Side-chain replacements in a minibinder against ferredoxin

The target was ferredoxin from Actinomycetes.

Target sequence: MAYVIGSECIGELDSSCVDVCPVDCIYEGLEKRYINPNECIECGACMSACPVSAIRGGLNDLPDPVWMKDNTDFFAEPLPGRDAPLGDPGGATTVGPVGVDTPLATNVARERS

Starting minibinder sequence: QSIEEMKKEVRPFLSEKNQKILDRKVERLKKRKSSEVDAKMMLLGALANYLKEKKGKEGAELFYEILKGMKSEKQIDEAYKIIMKIIMKNQ

Predicted starting complex, target first:
Amino acid sequence: MAYVIGSECIGELDSSCVDVCPVDCIYEGLEKRYINPNECIECGACMSACPVSAIRGGLNDLPDPVWMKDNTDFFAEPLPGRDAPLGDPGGATTVGPVGVDTPLATNVARERS
Amino acid sequence: QSIEEMKKEVRPFLSEKNQKILDRKVERLKKRKSSEVDAKMMLLGALANYLKEKKGKEGAELFYEILKGMKSEKQIDEAYKIIMKIIMKNQ
């Protein structure tokens, strides 16, 4: 199961996880980053690197199903203001910052402000 | 062990697509003058899928436990040597 970035990332956008991802599957929204579950190789380097412990996975740290769905929906569903889903672009560098969040991450960010 | 030497050693264990991604990631980290720790952690992580394929769930668990506690370049270098020895022993 792919690693999942949860709500602790919202408003942080630390880049340590991106720097250590060997397959470049961690994408930038607006307030949060997202791991593409189809591109992730389950190495766990991102979890080890995250300074706010936003990333969960592996046997001992099961992700919250809500944030698992959020990370999946970022790629599988059209984002606000977009006509088509991102799909599996094959590398965050080829896309650059997406600049929008999922509706869930947007709502959580708004509630915290 | 240097970032370039590690890249050369891990690269053959990746798909052709992921080799190109790894090459770009290494170049970006070198340009940013990023911590060698981050680059070495990424290169060690590149072996995760191969170890999982060779050792199954047990290999994936071993990799996770090795990465979980790692913070220093020395620890990463030592872990890399151990993992590579395991990989090469089974070839």

Every structure and binding outcome described here was predicted by computation rather than measured.

Introducing N49I into the starting binder was predicted to raise binding greatly. On the binder's third helix, Asn49 had rested against target Ile41, whereas Ile49 reached both Ile41 and Val23. A nonpolar side chain probably suited this hydrophobic pair better than an amide did. This design became the template, the best sequence so far and the basis for further replacements.

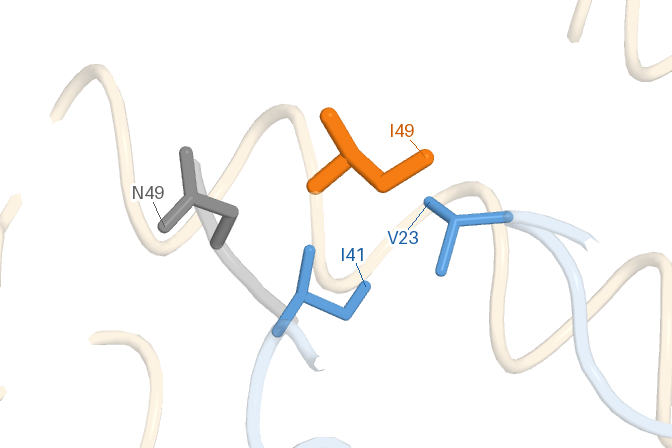
N49I beside target Val23 and Ile41, with the old side chain in gray, the new one in orange and target residues in blue. Each close-up shows one of several predicted models, with close polar atoms joined by dashes; the description keeps to bonds found in a majority of the models.

S34E was computed to be unfavorable for binding. Ser34, in a binder loop, had formed a hydrogen bond with target Asp19, while Glu34 found no lasting partner. Repulsion between the two carboxylates was a plausible cause, and the template kept its serine.

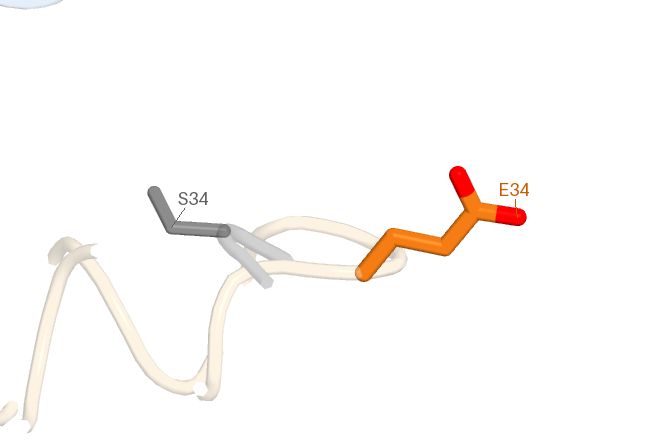
S34E, with the old binder laid onto the new pose and no target residue near enough to draw.

Following I49L, predicted binding was sharply reduced. Binder Leu49 touched target Val23 and Ile41 just as isoleucine had, so its partners did not explain the loss. Elsewhere, binder Lys25 and Asp38 lost hydrogen bonds to the target, suggesting that the different branching had shifted the fit.

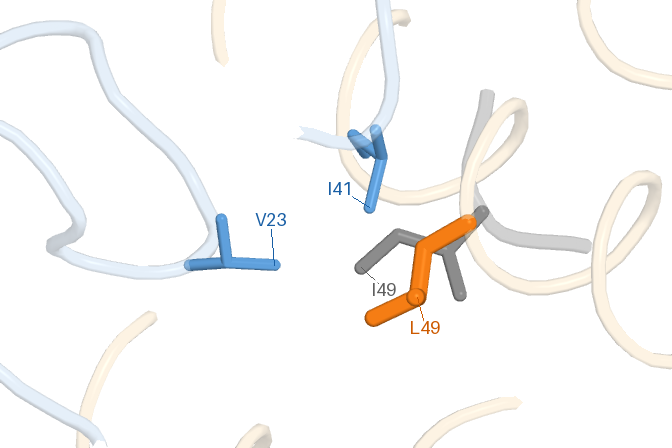
I49L beside target Val23 and Ile41.

Y64Q was flagged by the predictions as probably tighter than the template. Tyr64, on the binder's fourth helix, had leaned on target Met47. Gln64 instead hydrogen-bonded to target Tyr3 and the backbone of Glu42 and lay against Leu59. A flexible amide, able to donate and accept hydrogen bonds, seemed a better match for this partly polar patch. The replacement joined N49I in the template.

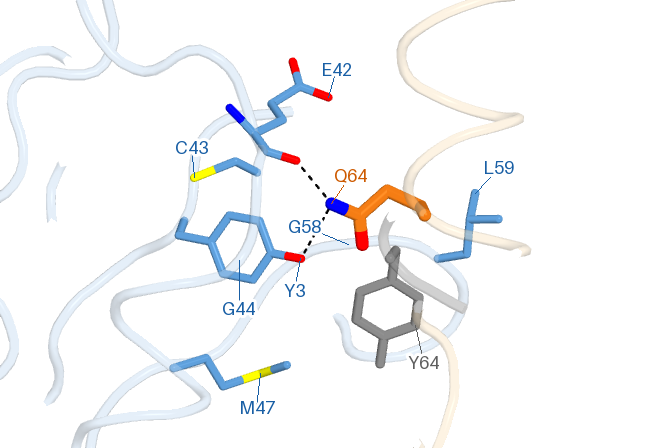
Y64Q among target residues including Tyr3, Glu42, Met47 and Leu59.

Relative to the template, I21R did not appreciably alter the modelled association. Ile21, on the binder's second helix, had covered target Val23 and Asp24. Arg21 kept the Val23 contact and traded Asp24 for a hydrogen bond to the backbone of target Gly90. Gain and loss may have cancelled, and the replacement was not carried forward.

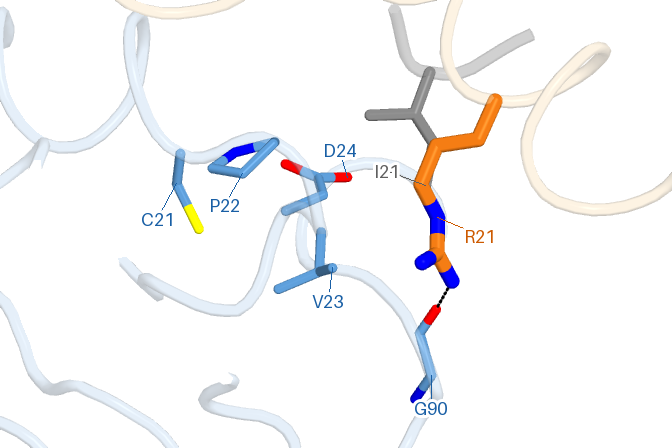
I21R near target Val23, Asp24 and Gly90.

The G45W design looked like a much worse binder than the template in the predictions. Gly45, on the binder's third helix, had only grazed target Pro22, Ile41 and Cys43. With tryptophan there, the binder could not be placed reliably, probably because the helix ran too close to the target to admit a large ring.

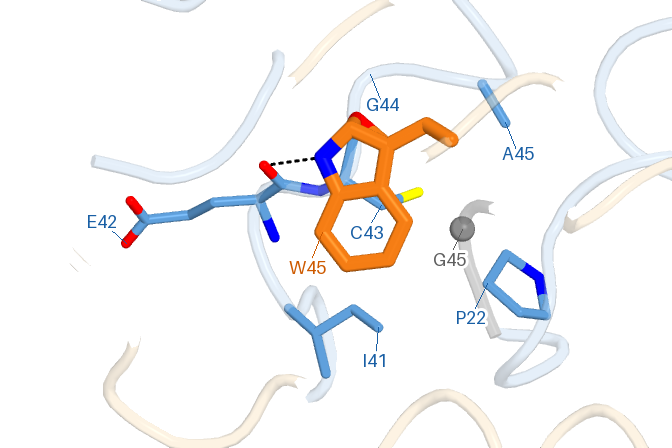
G45W near target Pro22, Ile41 and Cys43.

Introducing Q64F was predicted to lower binding greatly. Binder Phe64 merely brushed target Tyr3, giving up glutamine's hydrogen bonds to Tyr3 and the Glu42 backbone along with its Leu59 contact. Together with the milder deficit of tyrosine, which has a hydroxyl, this suggested a preference for a polar group here.

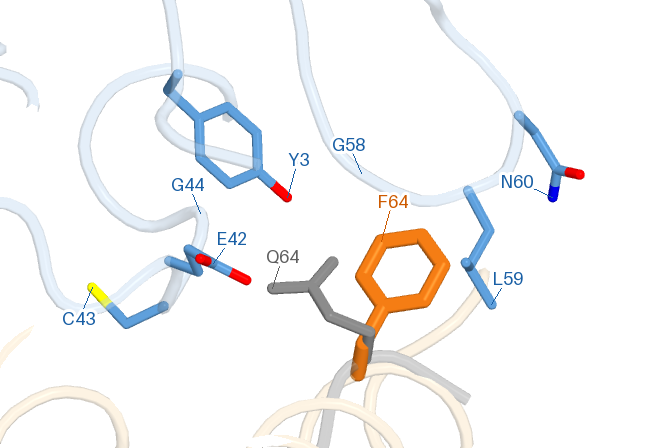
Q64F near target Tyr3, Glu42 and Leu59.

K25Y was strongly unfavorable for modelled binding. From the binder's second helix, Lys25 had made a salt bridge with target Asp24, hydrogen-bonded to the Val18 backbone and lain against Asp19. The tyrosine design gave no dependable arrangement of the complex. This acidic patch probably needed the positive charge and flexibility of lysine.

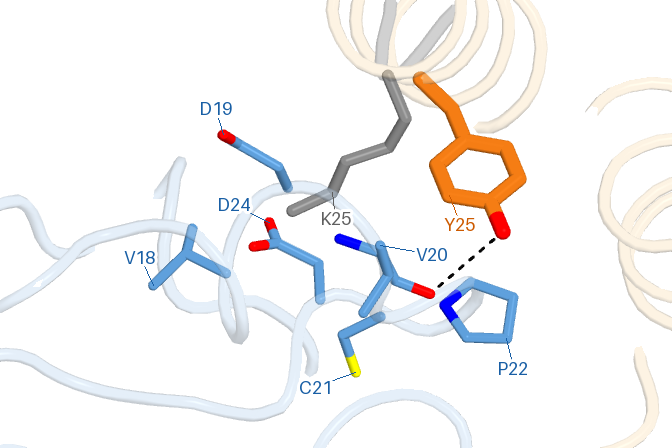
K25Y near target Val18, Asp19 and Asp24.

Following R28Q+M42W, predicted binding fell steeply, and the binder's position became uncertain. In the template, Arg28 on the second helix had formed a salt bridge with target Asp19, and Met42 on the third had rested on target Val20. Lost charge, added bulk or both could have been responsible, since neither replacement was tried alone.

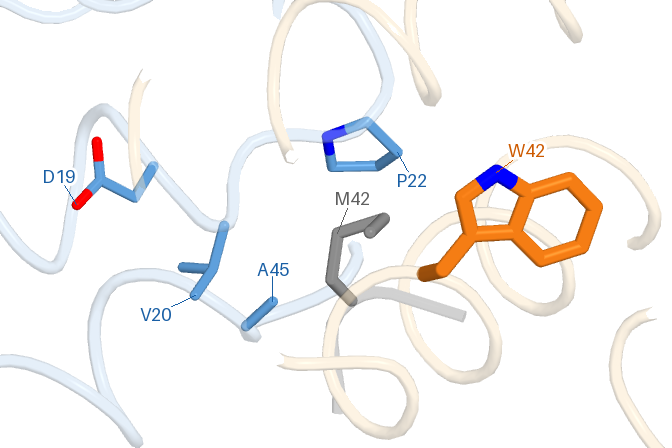
M42W near target Asp19, Val20, Pro22 and Ala45, with the variant laid onto the earlier design's pose.

K25W+I49N was flagged as probably far looser than the template, with no trustworthy complex predicted. The pair removed both the charge that binder Lys25 offered target Asp24 and the nonpolar surface that binder Ile49 set against target Pro22, Val23 and Ile41. Earlier designs made each a likely liability, although their shares could not be separated.

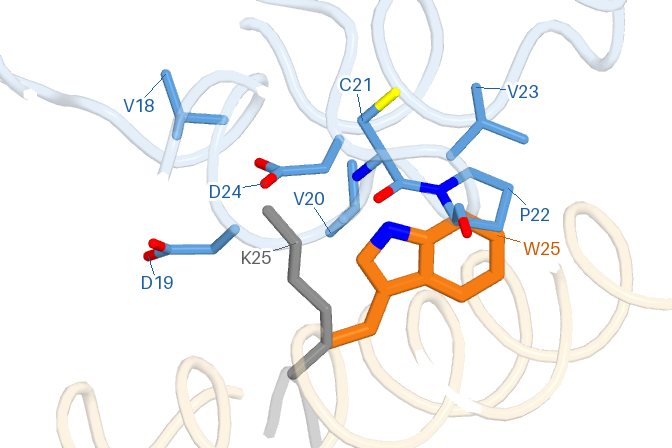
K25W near target Val18, Asp19 and Asp24, with the variant laid onto the earlier design's pose.

Relative to the template, F63L weakened the computed association. Phe63, on the binder's fourth helix, had sat against target Cys43, which the smaller leucine scarcely reached. A new salt bridge from binder Lys57 to target Glu42 apparently did not make up for the missing ring.

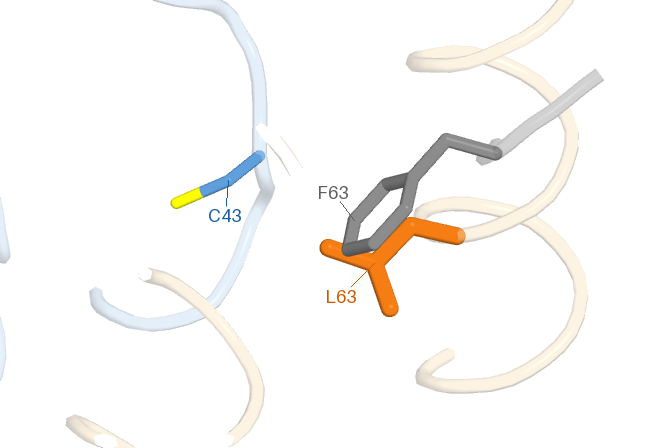
F63L beside target Cys43.

The A48L+M70A design was predicted to be a better binder than the template. On the binder's third helix, Ala48 had touched only target Cys43, while Leu48 extended to Ile41 as well. Binder loop position 70 had no persistent contact as either methionine or alanine. Added hydrophobic packing was a possible explanation, but neither replacement was isolated. The gain came even though binder Gln64 lost its hydrogen bond to target Tyr3, and both replacements entered the template.

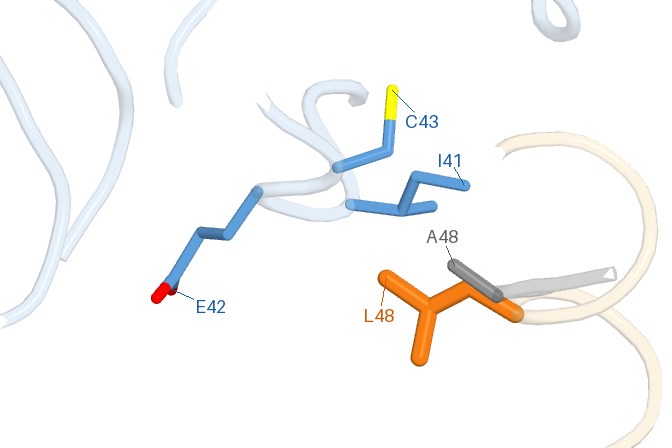
A48L beside target Ile41, Glu42 and Cys43.

Introducing I21R into this updated template was predicted to lower binding greatly. Binder Arg21 retained isoleucine's contacts with target Val23 and Asp24 and added hydrogen bonds to the Val23 and Gly90 backbones. However, binder Lys17 lost its own bond to target Gly90, and binder Arg24 lost its salt bridge to target Asp24 and its hydrogen bond to Thr93. The new arginine seemed to displace useful neighbors, and its earlier neutrality did not carry over to this background.

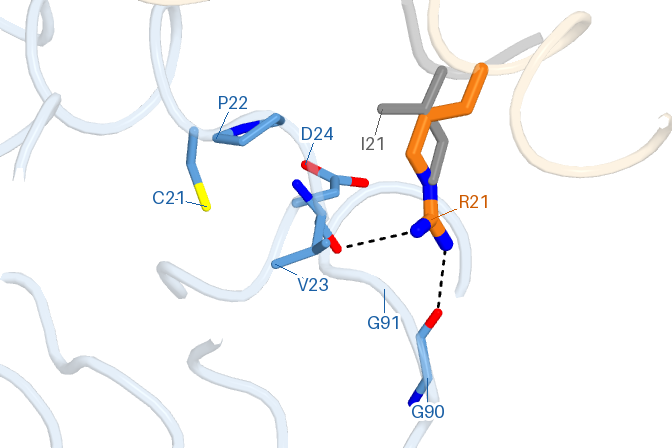
I21R near target Val23, Asp24, Gly90 and Gly91.

G45A was unfavorable for predicted binding. Binder Ala45 met target Pro22 and Cys43 more fully than glycine had, but binder Arg28, Met41 and Gln64 lost their packing against target Asp19, Ser48 and Leu59, respectively. Even a methyl group may have wedged the surfaces apart, consistent with the larger penalty for tryptophan.

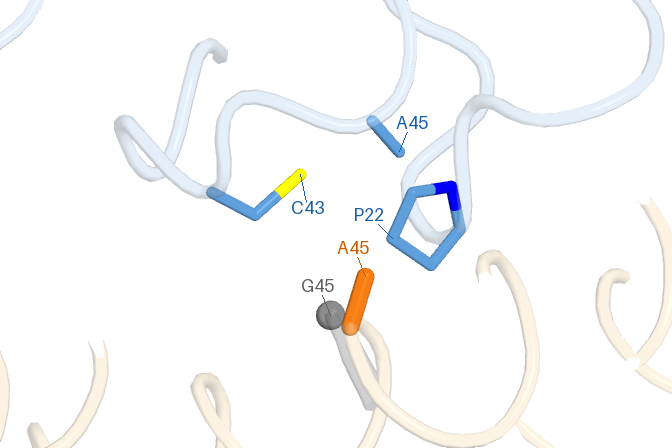
G45A beside target Pro22, Cys43 and Ala45.

Following I21R+S34V, modelled binding was greatly reduced. Binder Arg21 again bonded to the backbones of target Val23 and Gly90, while binder Lys17 and Arg24 lost the same interactions as before. Binder position 34 had no stable contact here as either serine or valine. Because I21R alone had been so costly in this template, it could account for the result, leaving the effect of S34V unresolved.

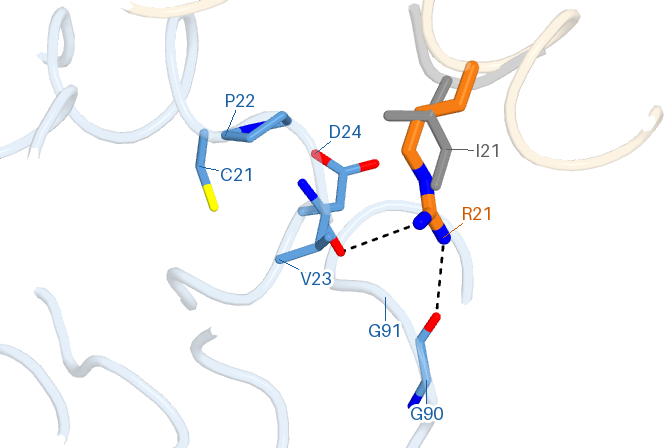
I21R, from the I21R+S34V design, near target Val23, Asp24 and Gly90.

L29Y was flagged by the predictions as probably much looser than the template. Leu29, on the binder's second helix, had rested against target Asp19, whereas Tyr29 held no consistent contact. Binder Lys17, Ile21 and Arg24 also lost interactions, so the larger ring may have disturbed the seating of the whole helix.

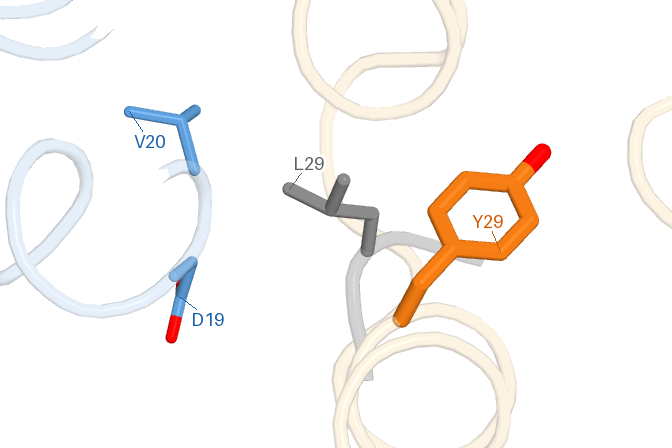
L29Y near target Asp19 and Val20.

Relative to the template, M41L greatly weakened the predicted association. Met41, on the binder's third helix, had lain across target Ala45 and Ser48, and leucine made only glancing contact with them. Both side chains are hydrophobic, so methionine's longer, unbranched shape was probably what mattered.

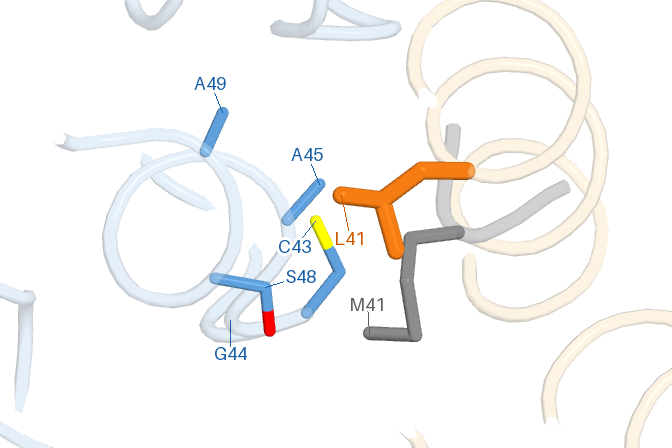
M41L near target Ala45, Ser48 and Ala49.

The best design overall carried A48L+N49I+Y64Q+M70A. It was predicted to bind far better than the starting sequence, and its interface was modelled with confidence.

Final sequence: QSIEEMKKEVRPFLSEKNQKILDRKVERLKKRKSSEVDAKMMLLGALLIYLKEKKGKEGAELFQEILKGAKSEKQIDEAYKIIMKIIMKNQ

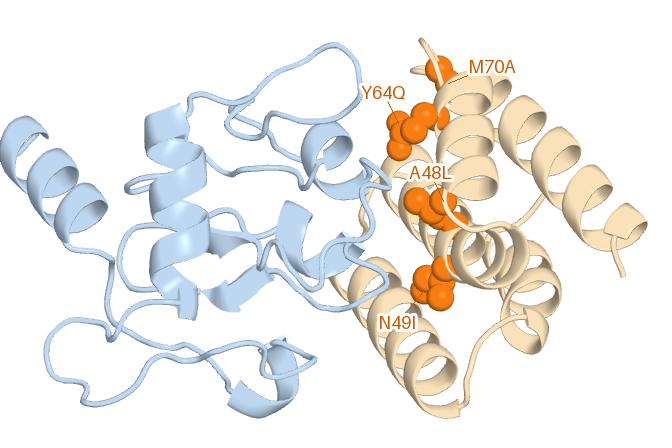
The whole final complex, with the target in pale blue, the binder in pale orange and side chains that differ from the start as orange spheres.

Taken together, the predictions favored closely fitted nonpolar side chains over the target surface around Val20, Pro22, Val23, Ile41, Cys43 and Ala45. On the binder, that meant isoleucine at 49, methionine at 41 and phenylalanine at 63, with leucine a poorer substitute at each. Binder Ile21, Met42 and Leu48 completed this surface, although the last two were changed only alongside other replacements. Binder position 45 did best as glycine, and position 64 as a glutamine that could hydrogen-bond to the backbone of target Glu42.

Opposite target Asp19 and Asp24, the predictions favored a positively charged second helix on the binder, with Lys25 the best-supported residue, Arg24 and Arg32 supplying further salt bridges, and Arg28 and Leu29 lying against target Asp19. They argued against giving the binder aromatic rings at 25, 29 or 64, added bulk at 45, asparagine at 49, glutamate at 34, or an arginine at 21 that could compete with its neighbors for the same target groups.